Q: The target is a DUF38 domain-containing protein from Caenorhabditis remanei.

Target sequence: MESKASKNQSKGTKPPSTESVVVLQQVPIKPLTKPLTYPSMVSVVEFISFGRRKQLYAKCPTIRKLEERLPYHLERMEIQTIGPGYIILRFENVSIGYFGSNNESDGKIAMWCSGKRVKRSTGLSLYEATEKFALYNLSRPGTTIKTLETKFTPKCILNCIPLTIENYVVDCNEWDEWIIRTTRPVKTLQTDFIIRHDTIKYAKHVTVTRPAHLPIRIHTDILSEWNCESITIERKLTHMEVLDYCRRVSKRTDRLIGSVFKSKLGGYSTELFEMLSRELNARKITLKIFGGGLLQFATIHINESTELVIS

Starting binder: MTEEQKKALAKAKIAKLQKIYAKRFMDIWENAPDEDEEALIDEQMDKLHAERKQIIRDAIQLN

Folding the sequences together gives this model.
Amino acid sequence: MESKASKNQSKGTKPPSTESVVVLQQVPIKPLTKPLTYPSMVSVVEFISFGRRKQLYAKCPTIRKLEERLPYHLERMEIQTIGPGYIILRFENVSIGYFGSNNESDGKIAMWCSGKRVKRSTGLSLYEATEKFALYNLSRPGTTIKTLETKFTPKCILNCIPLTIENYVVDCNEWDEWIIRTTRPVKTLQTDFIIRHDTIKYAKHVTVTRPAHLPIRIHTDILSEWNCESITIERKLTHMEVLDYCRRVSKRTDRLIGSVFKSKLGGYSTELFEMLSRELNARKITLKIFGGGLLQFATIHINESTELVIS
Amino acid sequence: MTEEQKKALAKAKIAKLQKIYAKRFMDIWENAPDEDEEALIDEQMDKLHAERKQIIRDAIQLN
């Protein structure tokens, strides 16, 4: 009996229902794995962790064709480059480090999972290996990333793979060449800097973070171009910075109604309210756009915490 | 300075910095005990990242 299963064409140690393969031949419109184990295999393979999924792939040859077609649903991913010599990709608790030259085929890969490490030569350059790995794992239709953090991401990766991301932490990207394209607007985006990029511009909820000890230039011209449902600036703004932002936004005809701008204020809120009331008539201005291109301007509500609501 | 000049200056400084750190990463990869390697790499990555962030912020503040 054991020789029959092992003789089934150099397969491993599986005591599979090889007879289910025969049954599938009698139902040509059904996939090979569908009649018996398909829902169980999809549930196990698609939704387990990245590391366990790779272990399952290695240990279970019969599921490899199914696994290769299924999307990933990553809880967390991180990308960090060290420049020309080193890139790290993190998929939940699995770290993939590539080290090598951009132009030589002697690159190395290291993988860390649960304190274990594997190193090998790839025969590829740094960018070739990284791109091949990213495409293989991330280009599957339906793949999602709940949280992505990027730290100096290589532009070649950013240009090849638009990603479906819920929460994006952009760490120290001041210029748009280092920001990943997304398949749809992200729910939350956190960034240190105010820059022009469509991924930020169309994100639903943007937070601009800033350590208190570091200076930041507030680019109100860029900030006013964003189409976010909410913008939070985690630092104090001057009256003139808030006023300039509000002036620029008030001139827009395409601003989202009900969008929110929040910041801390570096001066007296009453003085700001007087300035906004005088310059923008902030409490009671409502304009409607009718067909014919007239401006629509939502009512601006001002509170003492510099929370602006464009309704 | 123009925004392109600021970007070019920051990129040049970052390239020099990353060349130094790439040499450190190779040394760790070749010489560190397996159980210590990830922690040593992470420490140097954090330092590099903080220095790159400072270079960019300094460049943005140039007149």

A: Every structure and outcome here comes from computational prediction, not from laboratory measurement.

Q: With the starting binder as the template, what does I60→R in helix 2 do?

A: Predicted binding is about the same, so the template stays. Isoleucine rests against the target's E174 and F193. Arginine leaves F193, forming a salt bridge with E174 and a hydrogen bond to target H219, while binder K11 loses its salt bridge to target E177. These changes may cancel.

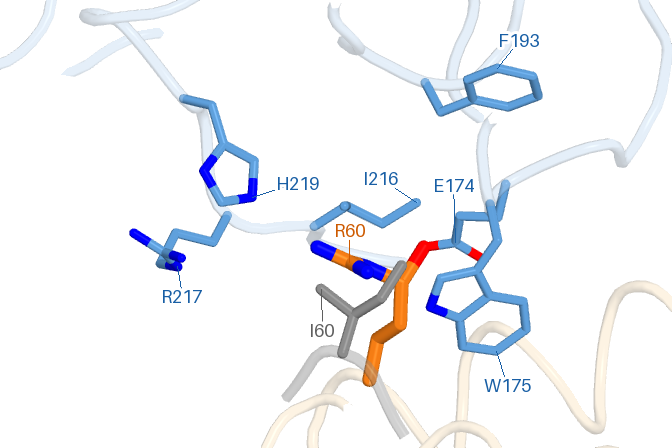
I60→R, with the old side chain gray, the new one orange, and target residues including E174, F193 and H219 blue. In every panel, a dashed line is a polar contact in that particular model; the discussion ignores those that don't recur across predictions.

Q: What about K7→Y in helix 1?

A: It is expected to hurt. Lysine lies against target W175 and pairs with E177. Tyrosine lacks the charge for that pairing, though its own placement is too uncertain to interpret.

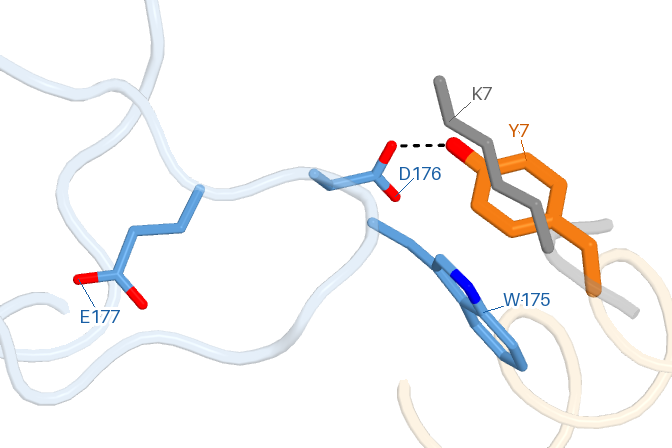
K7→Y beside target W175, D176 and E177.

Q: And I41→V in helix 2?

A: The calculation is indifferent, and isoleucine stays. The smaller valine still touches target Y86 and adds I88, suggesting that either branched hydrophobic residue suits this patch.

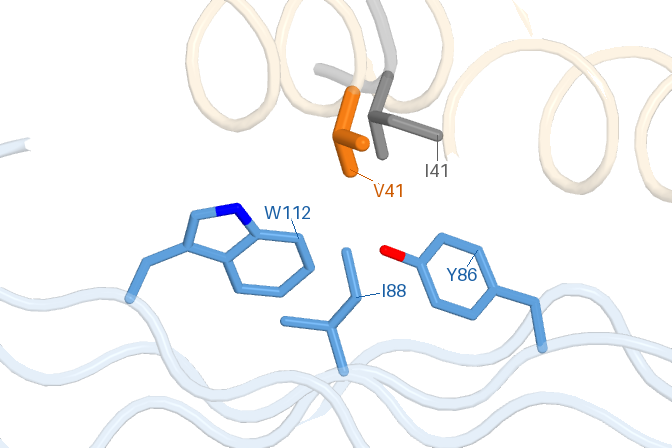
I41→V with target Y86, I88 and W112.

Q: How does a mutant with both W29→Y in helix 1 and R57→Y in helix 2 fare?

A: It is predicted to bind better and becomes the template. Y29 keeps tryptophan's contacts with target F99, K108, A110 and K119, gives up Y86, and hydrogen-bonds to the I109 backbone. Y57 trades a salt bridge with target D192 for a hydrogen bond, touching P211 as well as F193 and L214. Neither replacement can be credited alone.

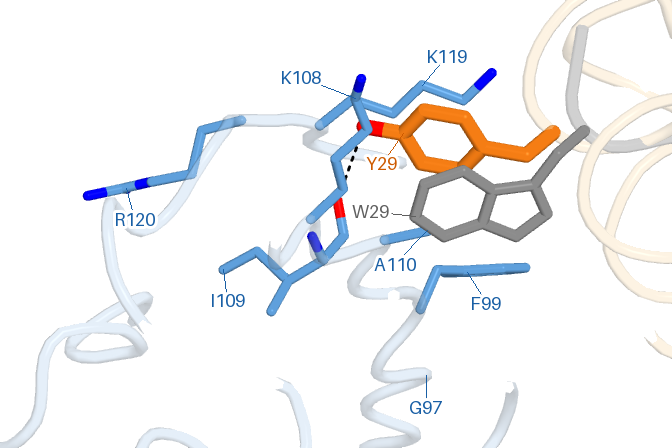
W29→Y among target F99, K108, I109, A110 and K119.

Q: What happens with R52→E in helix 2?

A: The calculation disfavors it. Glutamate still meets target F152, but arginine's hydrogen bond to the T81 backbone disappears, as does binder Q18's to the target I82 backbone. The likely reason is that glutamate cannot donate a hydrogen bond to a backbone carbonyl.

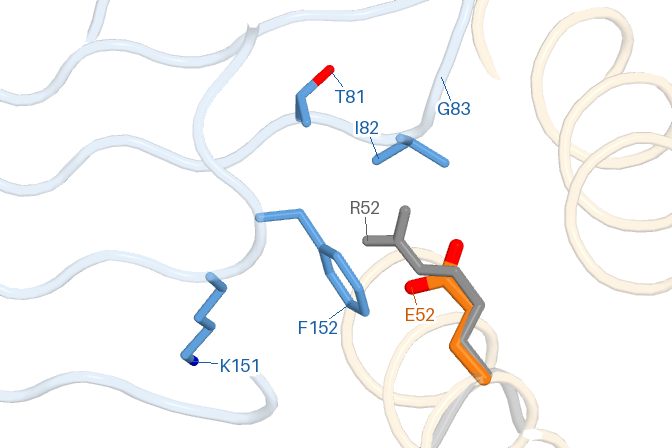
R52→E near target T81, I82 and F152.

Q: How about I41→H?

A: This mutant is predicted to bind worse. In the template, isoleucine sits among the target's aromatic Y86, F99 and W112. Histidine hydrogen-bonds to Y86 and reaches I88 but loses F99. Since valine is tolerated, the patch probably prefers a nonpolar side chain.

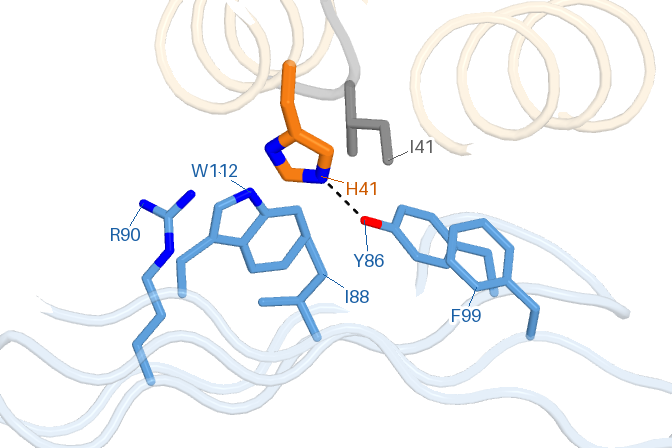
I41→H with target Y86, I88, F99 and W112.

Q: And Y57→A?

A: It is expected to help, and joins Y29 in the template. Alanine gives up the hydrogen bond to target D192 and the contacts with F193, P211 and L214, touching P215 instead. Binder K53 now reaches target L214, and binder I60 reaches target R217. Removing the ring may let these neighbors settle closer.

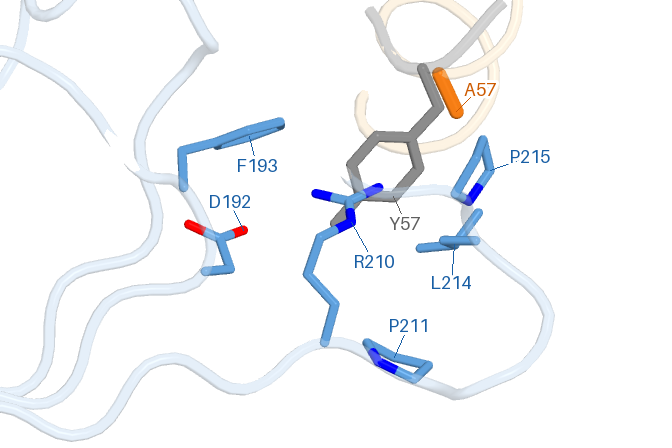
Y57→A near target D192, F193, L214 and P215.

Q: What does I60→K do?

A: Predicted binding worsens. Lysine forms a salt bridge with target E174 and touches W175, but isoleucine's contact with R217 is lost, along with binder E3's salt bridge to that arginine. A positive charge may sit poorly so near R217.

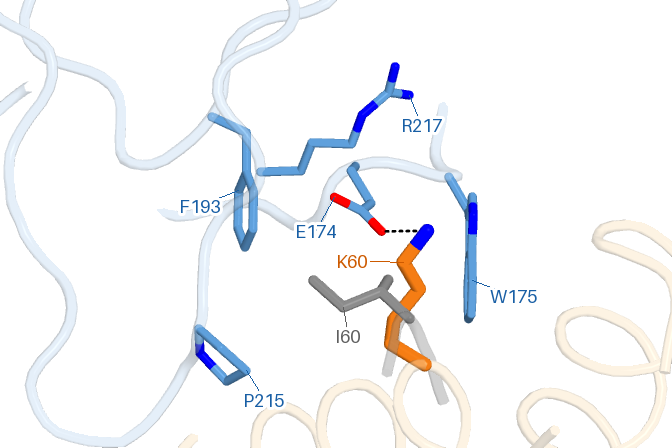
I60→K beside target E174, W175 and R217.

Q: Back in helix 1, what about Y29→A?

A: This replacement is disfavored by the calculation. Tyrosine covers target F99, K108, A110 and K119, whereas alanine makes only a backbone hydrogen bond to R117. Binder F25 and I41 also lose touch with F99, so the ring appears to support the surrounding interface.

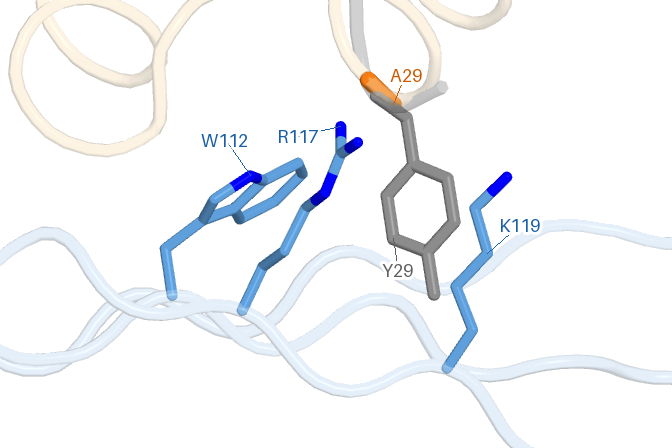
Y29→A, with the old binder overlaid on the new pose, near target W112, R117 and K119.

Q: How does I60→R fare on the present template?

A: Here it is expected to hurt. Arginine pairs with target E174 and touches F193, but, as with lysine, binder positions 3 and 60 both lose target R217. The starting binder lacks those R217 contacts, which may explain why the same replacement is neutral there.

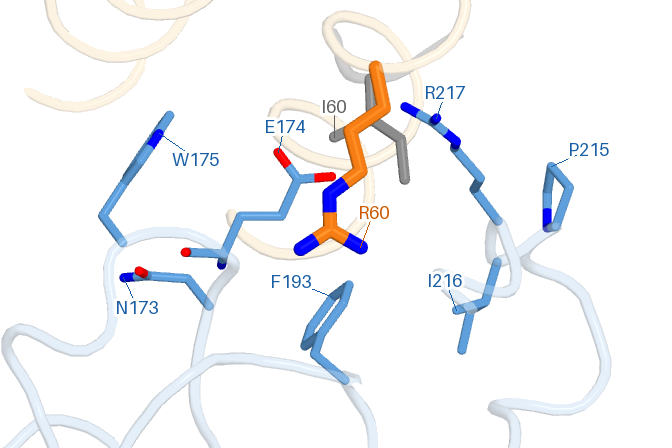
I60→R with target E174, F193 and R217.

Q: What about E3→L, near the start of helix 1?

A: The mutant is predicted to bind worse. Glutamate's salt bridge to target R217 goes, and leucine finds no lasting partner on the target, so the loss probably goes uncompensated.

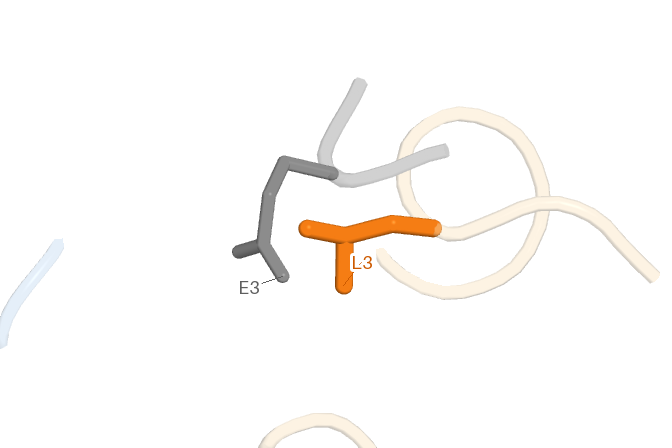
E3→L, with the old binder overlaid on the new pose and no target residue close enough to draw.

Q: And F25→V, farther along that helix?

A: The calculation favors it, making this mutant the template. Valine touches the same target residues as phenylalanine: I82, Y86 and F99. Binder A22 gains contact with I82, binder M26 with F99, and binder E37 adds a hydrogen bond to target W112. A smaller side chain may allow a snugger fit, apparently outweighing losses that include binder E3's salt bridge.

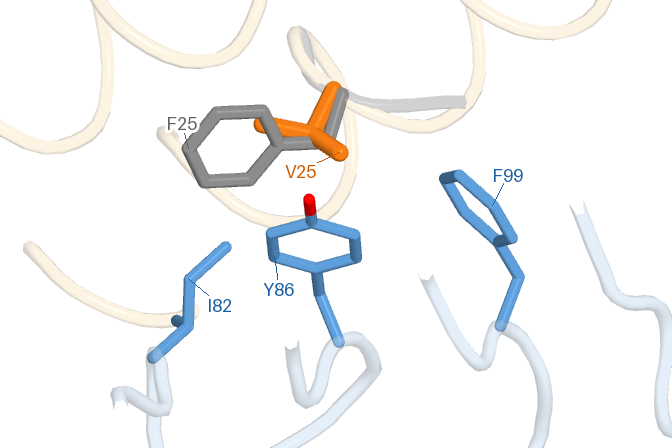
F25→V against target I82, Y86 and F99.

Q: What does E37→R in helix 2 do?

A: Reversing this charge is expected to hurt. Glutamate forms salt bridges with target R117 and K119 and a hydrogen bond to W112. Arginine loses all three bonds, though it still lies against W112, and puts a positive charge beside R117. The binder shifts on the target, plausibly through repulsion.

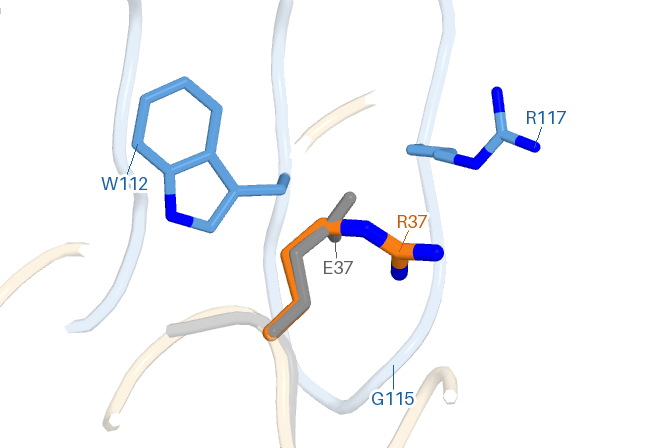
E37→R, with the old binder overlaid on the new pose, near target W112, G115 and R117.

Q: And D42→E in the same helix?

A: Predicted binding is essentially unchanged, so the template keeps aspartate. Both acids form a salt bridge with target R90, suggesting that charge matters more than length here.

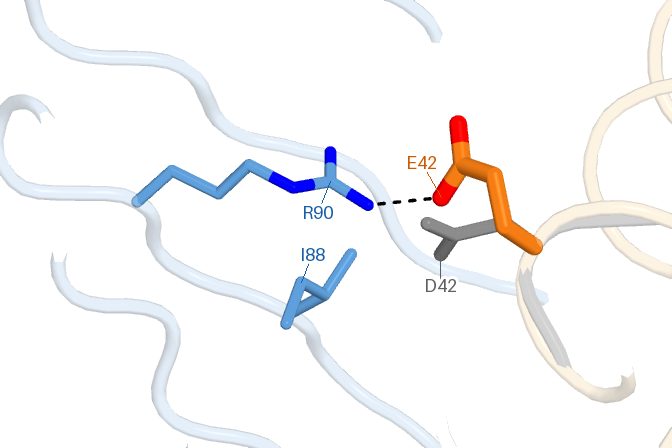
D42→E beside target I88 and R90.

Q: Which design ranks best overall?

A: The one carrying F25→V, W29→Y and R57→A. It is predicted to bind far better than the starting binder, and its interface is modelled with confidence.

Its sequence: MTEEQKKALAKAKIAKLQKIYAKRVMDIYENAPDEDEEALIDEQMDKLHAERKQIIADAIQLN

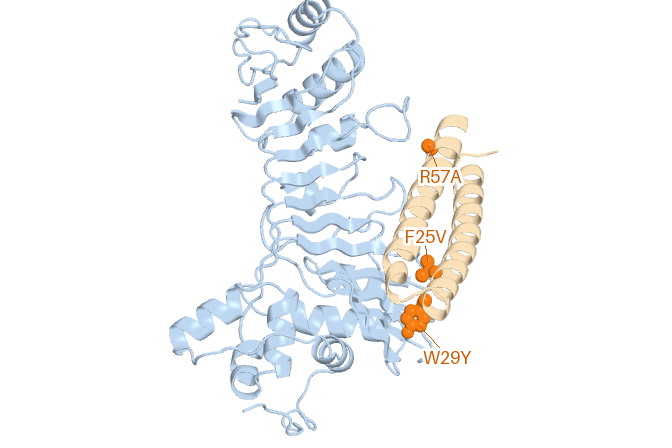
The whole final complex, with the target pale blue, the binder pale orange, and the changed side chains V25, Y29 and A57 as orange spheres.

Q: So what does this target want from a binder?

A: The predictions favor modest nonpolar side chains against the target's I82, Y86 and F99: valine at binder position 25, and isoleucine or valine at 41. Beside them, an aromatic ring at 29 covers target F99, K108, A110 and K119. At 57, alanine is preferred to tyrosine, so a larger side chain need not fit better.

Around that patch, they favor matched polar partners: glutamate at binder position 37 for target R117 and K119, either acid at 42 for target R90, and arginine at 52 for the target backbone at T81 and I82. They also favor keeping binder K7, which lies on target W175, and E3, although its salt bridge is absent from the best design.

The calculation disfavors reversing the charge at 37 or 52, removing the ring at 29, and placing histidine at 41. With Y29 and A57 present, it also disfavors a positive side chain at 60, even one that gains a salt bridge.